Fitting a minibinder to dihydrofolate reductase

The starting design is a helical minibinder of 80 residues. It rests its first two helices, and the loop between them, against its target, a dihydrofolate reductase from Pirellulaceae. All structures and binding effects described here are computed, not measured.

Target sequence: MRKIIYFVTASLDGFIARPSGAIDWLIQAEGNEDFGFATFLESIDTVVQGRNTYEQVLTFGPYPYAEKKNFVFSRKLLQCQHAEVVRQGVSDFVRWIHSRPGKDVWLVGGGQLAASFLHVGAIDEIKVFVQPILLGEGLPIVAHIGRDTRLKVKYSHTFGQGLVQIDYDVLR

Starting design: MSLEERRRRMREELREAKREMLEAFIAHGAILMFKMGGHLLAYHDSMLKKAGDDPVMRRQVDEFKEEVLEGVREYLREHQ

Here is the predicted structure of the unmutated complex.
């Protein structure tokens, strides 16, 4: 079964960005360290983003996921240059994904979209890279959903500069 | 399309991509390599797939990656 994976970085206190959306606080990678990202990219064939995340990615240079199937969730956008716009609910999209063969699905973010996927039980794994910083405020890694979700640790690893990877299975 | 034409188009595309990435780095003011590294790696992977098995185009893609990294290091030396 195809997995939907939230592969994300966050502050220790659970934020993915400053309230403004800024990510100036992320550590720099040293040497050739890629935090397993290249292997993860090969394991997925589909990229799913919220509108704000998609727009932020466009500010980093040419669109990097053109060889994948790309979806952007937005009720307002009519179309996107690099992605199919999904205007329907997450449940319908997840049923569609599960009805088709393929590799795993990368849920890029943001926290609102992650909450929507979590609400319908659609996230199978969370791979979080915890930055060694307390931001005190920001955009949460998962927006409010009004209930707890239990997680089971699969793997953890400490990199240089205090970055900690934690991989979780999401329990139903 | 001929192999020589594909190679020329690859070179032009990579030149524009390098300009866009370095301009983005400057515009965002020293965005940390964690996100820029991931963006560069994903784009590099996409372009290697586009290059296929052609060794000349694959070298162009690898050189592009090295040039972007050097440009970022140079900017950081000058501003930090």
């Amino acid at each position: 079964m195809r997995k939907i994976i939230y592969f994300v970085t966050a502050s220790l206190d659970g934020f993915i960005a400053r309230p403004s959306g800024a990510i100036d606080w992320l550590i720099q990678a040293e040497g050739n360290e890629d935090f397993g990202f290249a292997t993860f990219l090969e394991s997925i064939d589909t990229v799913v983003q919220g509108r704000n995340t998609y727009e932020q990615v466009l500010t980093f240079g040419p669109y990097p996921y053109a060889e994948k199937k790309n979806f952007v969730f937005s009720r307002k956008l009519l179309q996107c240059q690099h992605a199919e716009v999904v205007r329907q609910g997450v449940s319908d999209f997840v049923r569609w994904i599960h009805s088709r063969p393929g590799k795993d699905v990368w849920l890029v973010g943001g926290g609102q979209l992650a909450a929507s996927f979590l609400h319908v039980g659609a996230i199978d794994e969370i791979k979080v890279f915890v930055q060694p910083i307390l931001l005190g405020e920001g955009l949460p890694i998962v927006a409010h959903i009004g209930r707890d979700t239990r997680l089971k640790v699969k793997y953890s690893h400490t990199f240089g500069q205090g970055l900690v990877q934690i991989d979780y299975d999401v329990l139903r | 399309m001929s192999l020589e034409e594909r190679r020329r188009r690859m070179r032009e595309e990579l030149r524009e991509a390098k300009r866009e990435m370095l301009e983005a780095f400057i515009a965002h003011g020293a965005i940390l390599m964690f996100k820029m590294g991931g963006h560069l790696l994903a784009y590099h992977d996409s372009m290697l797939k586009k290059a296929g098995d052609d060794p000349v185009m694959r070298r162009q893609v690898d050189e592009f990656k090295e040039e972007v990294l050097e440009g970022v290091r140079e900017y950081l030396r000058e501003h930090q």

The binder's first helix lies along target Thr59, Phe60 and Pro62, and its loop follows the target from Asp24 to Gln28. The second helix begins with binder Phe34 among largely nonpolar side chains, passes target Pro64 and Tyr65, and ends its contacts with a salt bridge from binder Lys49 to target Glu42.

What happens when the second helix takes both Ala42 to Met and Lys49 to His? The alanine rests on target Pro64 and Tyr65, while the lysine pairs with target Glu42 but also sits near the like charge of Lys68.

Result: Predicted affinity falls, and the candidate has no reliable bound position. Methionine may crowd its site, and a mostly neutral histidine may weaken the salt bridge, but their effects cannot be separated.

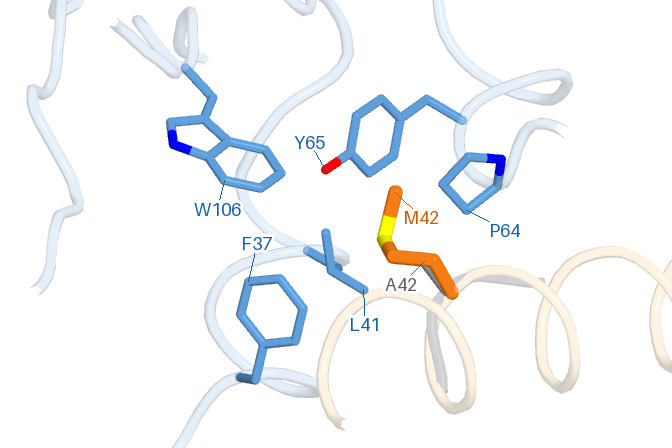
Ala42 to Met near target Phe37, Pro64 and Tyr65, with the old side chain gray, the new one orange and target residues blue. Each close-up shows one of several predicted models, with close polar atoms joined by dashes; the text goes by what most predictions agree on, which may be fewer bonds.

How does Phe34 to Gln fare? At the start of the second helix, this phenylalanine touches target Thr9, Leu26, Phe35, Phe129 and Leu163, and its backbone hydrogen bonds to that of target Ile27.

Result: The candidate ranks lower and cannot be placed with confidence. A flexible, polar amide is probably a poor replacement for an aromatic ring in such a hydrophobic pocket.

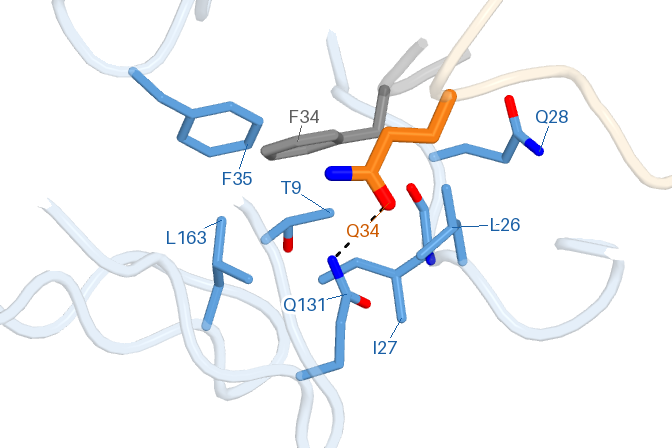
Phe34 to Gln among target Thr9, Leu26, Ile27, Phe35 and Leu163.

What about Ala42 to Gln on its own? This puts a longer, polar side chain where a methyl group meets target Pro64 and Tyr65.

Result: Predicted affinity is lower, and no dependable pose emerges. The likely reason is that the helix lies too close to the target here to accommodate glutamine.

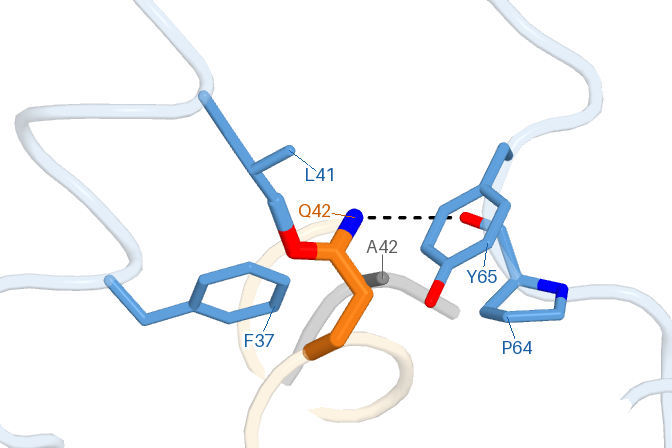
Ala42 to Gln beside target Phe37, Leu41, Pro64 and Tyr65.

What follows from pairing Ala24 to Phe with Ala42 to Ser? Binder Ala24, in the first helix, sits against target Phe60, and Ala42 against target Pro64 and Tyr65.

Result: This pair ranks lower, with its placement left uncertain. The new ring may be too bulky beside target Phe60, or serine's hydroxyl may be unwelcome on a nonpolar surface. Either substitution could be responsible.

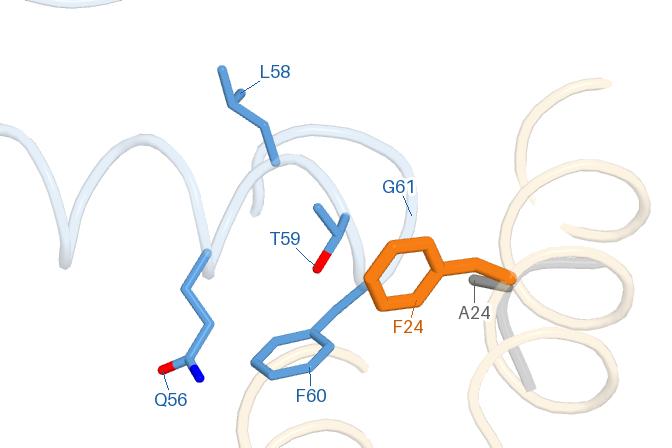
Ala24 to Phe near target Thr59, Phe60 and Gly61, with the candidate laid onto the earlier design's pose.

How does the second helix take Tyr43 to Pro? The tyrosine lies against target Pro62 and Pro64.

Result: Predicted affinity falls, and no clear binding arrangement is found. Proline removes the aromatic ring and cannot donate the backbone hydrogen bond a helix needs, so both packing and helix shape may suffer.

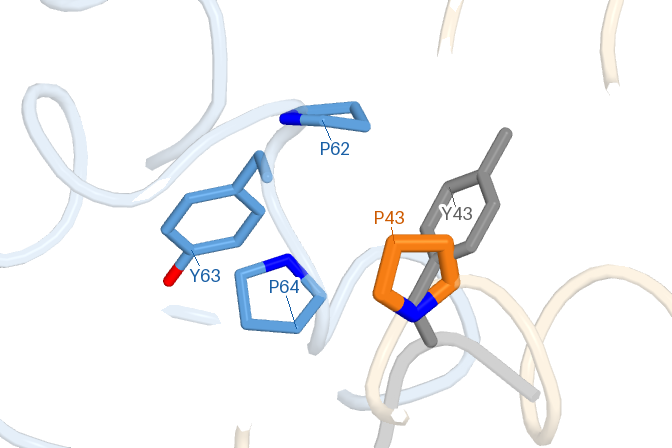
Tyr43 to Pro by target Pro62, Tyr63 and Pro64, with the candidate superimposed on the earlier design's pose.

What does Lys65 to Tyr do? This lysine is in the binder's third helix and makes no lasting contact with the target.

Result: Predicted affinity rises, and this candidate becomes the best design so far. The tyrosine makes no lasting target contact either, although binder Leu41 now touches target Ala38. An indirect effect on how the helices settle is possible, but the contacts do not explain the gain.

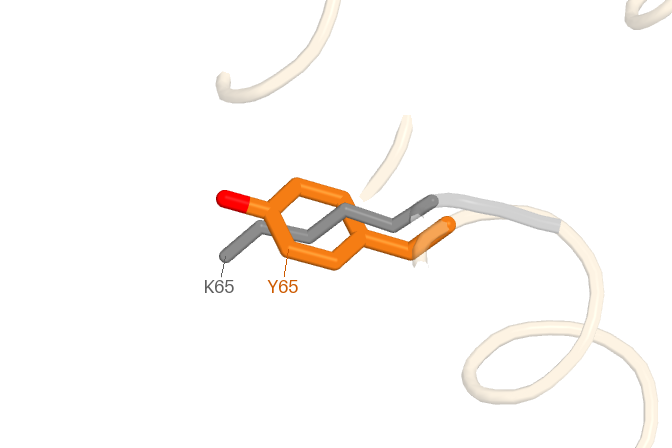
Lys65 to Tyr, with no target residue near enough to be drawn.

With binder Tyr65 carried forward, what comes of Glu20 to Asn together with Met33 to Val? Glu20, in the first helix, leans on target Pro62, and Met33, in the loop, now rests on target Ala29.

Result: The candidate ranks lower than the best design so far and lacks a trustworthy pose. Asparagine is a weaker helix former than glutamate, and valine's branching may restrict the loop, but neither is tested alone.

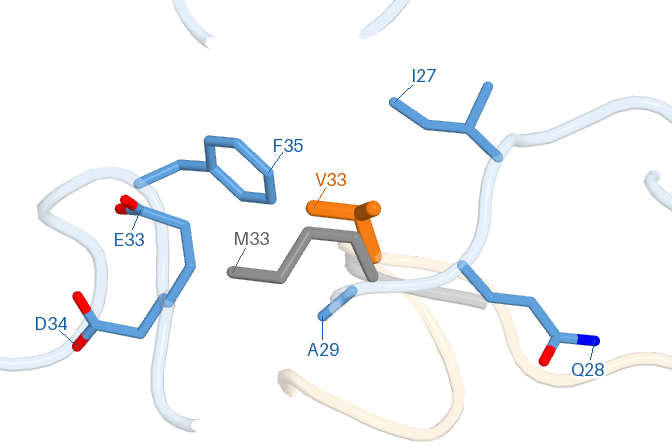
Met33 to Val near target Ile27, Gln28 and Ala29.

And Met33 to Asn by itself? A shorter, polar side chain replaces the methionine that rests on target Ala29.

Result: Predicted affinity is far higher, and Asn33 joins Tyr65 in the best design so far. The asparagine lies against target Leu26. Nearby, binder Ile31 gains contact with target Gln28, binder Leu32 forms a backbone-to-backbone hydrogen bond with target Ala29, and binder Lys35 hydrogen bonds to target Gln56. Asparagine readily adopts turn conformations, so it may let the loop take a shape that presents its neighbors better.

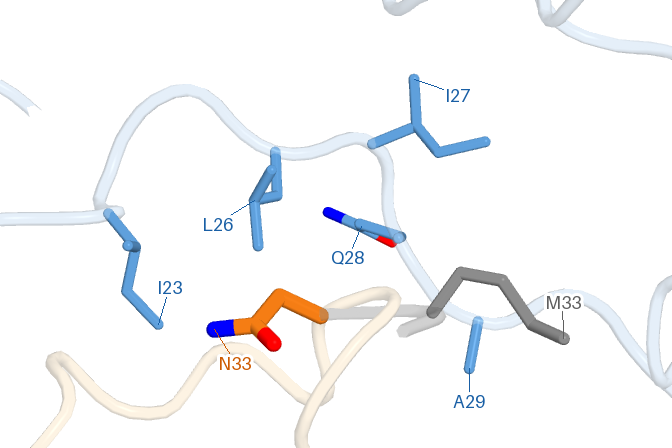
Met33 to Asn near target Leu26, Gln28 and Ala29, with the old binder laid onto the new pose.

What is the effect of Asn33 to Lys combined with Lys49 to Arg? The loop asparagine touches target Leu26. Binder Lys49 bridges to target Glu42, touches Glu67 and lies near Lys68.

Result: Predicted affinity falls sharply. Arg49 keeps the contacts of the old lysine, but Lys33 only grazes target Gln28. Binder Ile31 loses target Gln28, and binder Lys35 loses its bond to target Gln56. The undoing of these recent gains points to position 33, though the pairing prevents proof.

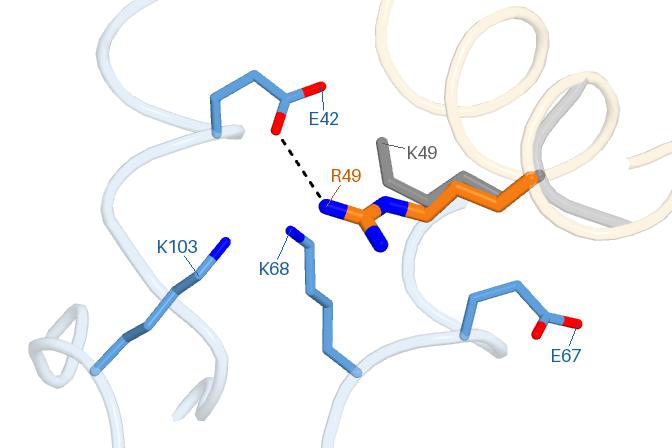
Lys49 to Arg beside target Glu42, Glu67 and Lys68.

How do Ile31 to Asn and Gly38 to Leu perform together? The isoleucine, in the loop, rests on target Gln28, and the glycine, in the second helix, just brushes target Phe37.

Result: The candidate ranks higher, and both substitutions are kept. Asn31 hydrogen bonds to target Gln28 and Leu38 presses against target Phe37, although binder Lys35 leaves target Ile23 and binder Leu41 leaves target Ala38. An amide suits a glutamine partner, while leucine can cover an aromatic surface and favors a helix more than glycine does. Either or both may account for the gain.

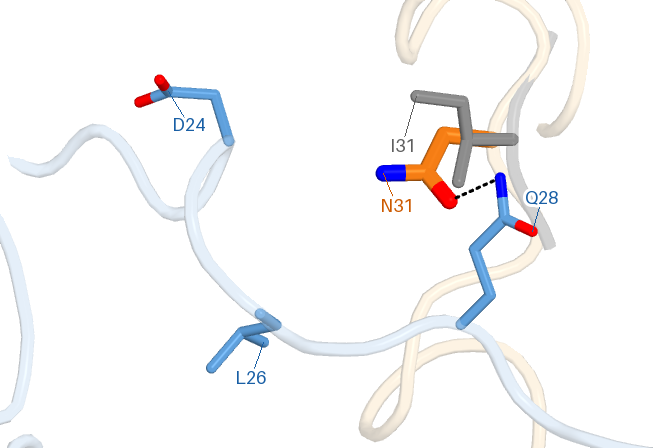
Ile31 to Asn near target Asp24, Leu26 and Gln28.

What does reversing a charge with Glu20 to Arg bring? This glutamate in the first helix leans on target Pro62.

Result: Predicted affinity is about the same, so Glu20 stays. Arginine touches the same proline, which suggests that the contact depends on the side chain's carbon stem more than on its charge.

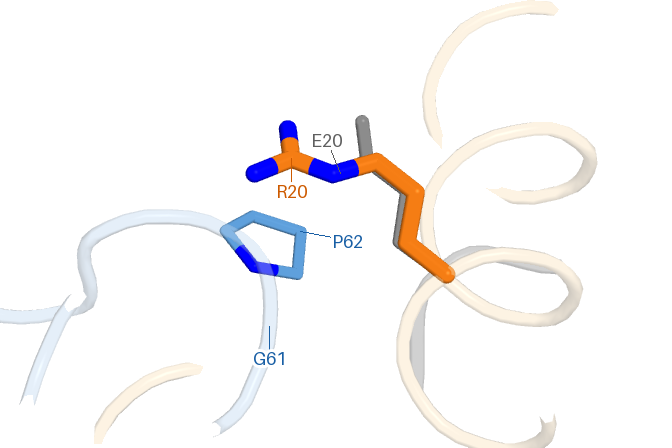
Glu20 to Arg beside target Gly61 and Pro62.

Where does a candidate with Met21 to Lys and Leu41 to Phe land? Binder Met21, in the first helix, covers target Pro62, and binder Leu41, in the second, touches target Asp34.

Result: It ranks lower. Lys21 trades the proline contact for a hydrogen bond to the backbone of target Phe60, while Phe41 still meets target Asp34. Binder Lys35 regains target Ile23, and binder His39 bonds to the backbone of target Val57. However, binder Glu20, Leu32 and Phe34 lose their packing against target Pro62, Ala29 and Ile27, respectively. The lost packing may outweigh the new bonds, with neither substitution singled out.

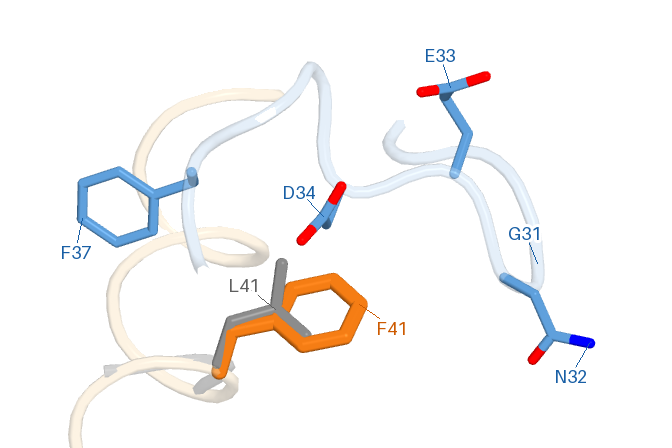
Leu41 to Phe near target Glu33, Asp34 and Phe37.

What if the substitution is Glu20 to Gln? The side chain that leans on target Pro62 keeps its length and becomes neutral.

Result: The candidate ranks about level with the best design so far and is not adopted. Gln20 keeps the proline contact, and binder Tyr65 gains a hydrogen bond to the backbone of target Gly31 without evident benefit. Charge again appears to matter little at position 20.

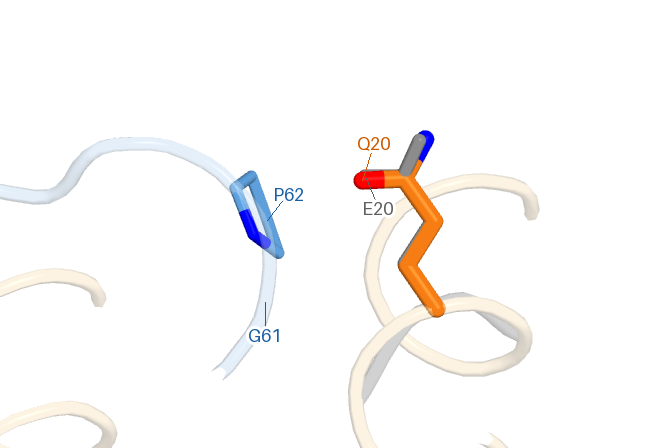
Glu20 to Gln beside target Gly61 and Pro62.

How does the loop respond to Leu32 to Met? The leucine rests against target Ala29, and their backbones share a hydrogen bond.

Result: Predicted affinity is essentially unchanged, and Leu32 remains. Methionine keeps the hydrogen bond but not the packing, so the backbone interaction is probably the more important one.

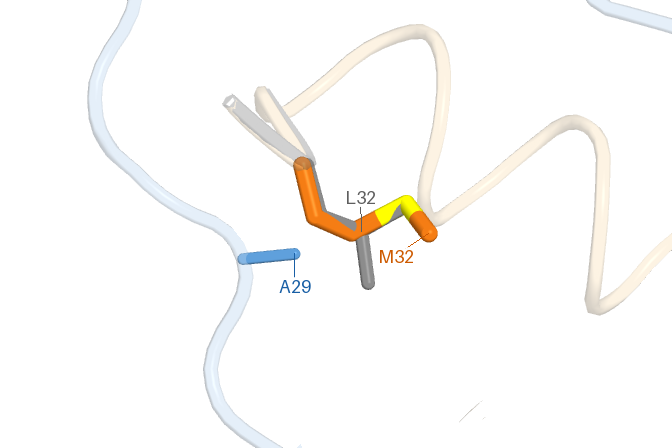
Leu32 to Met next to target Ala29.

What does Ala42 to Tyr do in the second helix? In the best design so far, the alanine sits against target Phe37, Pro64 and Tyr65.

Result: Predicted affinity is far lower. The tyrosine touches target Leu41, Pro64, Tyr65 and Glu67, hydrogen bonding to the last, and binder Leu38 reaches target Asp34. Yet position 42 no longer meets target Phe37, binder Glu20 loses target Pro62, and binder His39 loses target Val57. The large ring may wedge the helix out of place, making contacts of its own at the expense of the wider fit.

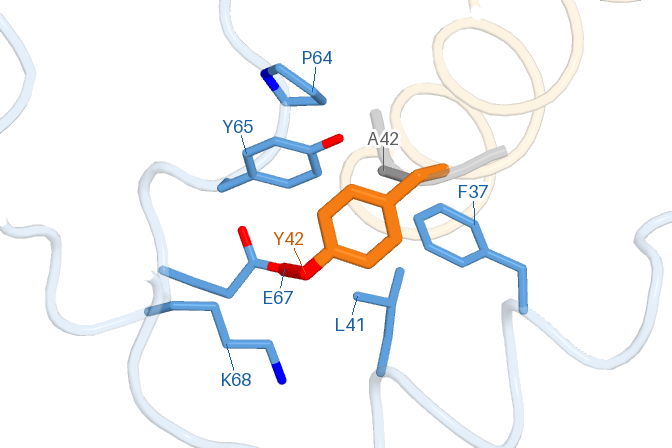
Ala42 to Tyr among target Phe37, Leu41, Pro64, Tyr65 and Glu67.

The best design overall carries Ile31 to Asn, Met33 to Asn, Gly38 to Leu and Lys65 to Tyr. Its predicted affinity is far higher than that of the starting design, and its interface is modelled with confidence.

Final design: MSLEERRRRMREELREAKREMLEAFIAHGANLNFKMGLHLLAYHDSMLKKAGDDPVMRRQVDEFYEEVLEGVREYLREHQ

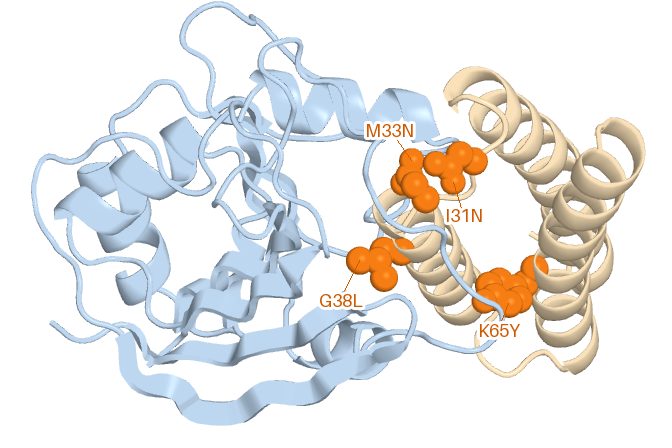
The whole final complex, with the target pale blue, the binder pale orange and the side chains that differ from the start as orange spheres.

Against this target, the predictions favor a closely fitted loop leading into a helix with nonpolar side chains of the proper size. In the loop, asparagine at binder position 33 gives the clearest gain, accompanied by hydrogen bonds from the backbone at 32 to target Ala29 and from Lys35 to target Gln56. Asn31, facing target Gln28, and Leu38, covering target Phe37, are favored as a pair. In the second helix, the predictions prefer Phe34 in the hydrophobic pocket, a small alanine at 42, and Tyr43 against target Pro62 and Pro64. Binder Tyr65 also helps, for reasons that remain unclear.

There is predicted freedom at binder position 20 among glutamate, glutamine and arginine, and at 32 between leucine and methionine. The predictions argue against a polar glutamine at 34, long or bulky side chains at 42, and proline at 43. They also lean toward keeping the nonpolar Met21 and Ala24 and avoiding valine or lysine at 33, though that evidence comes only from paired substitutions.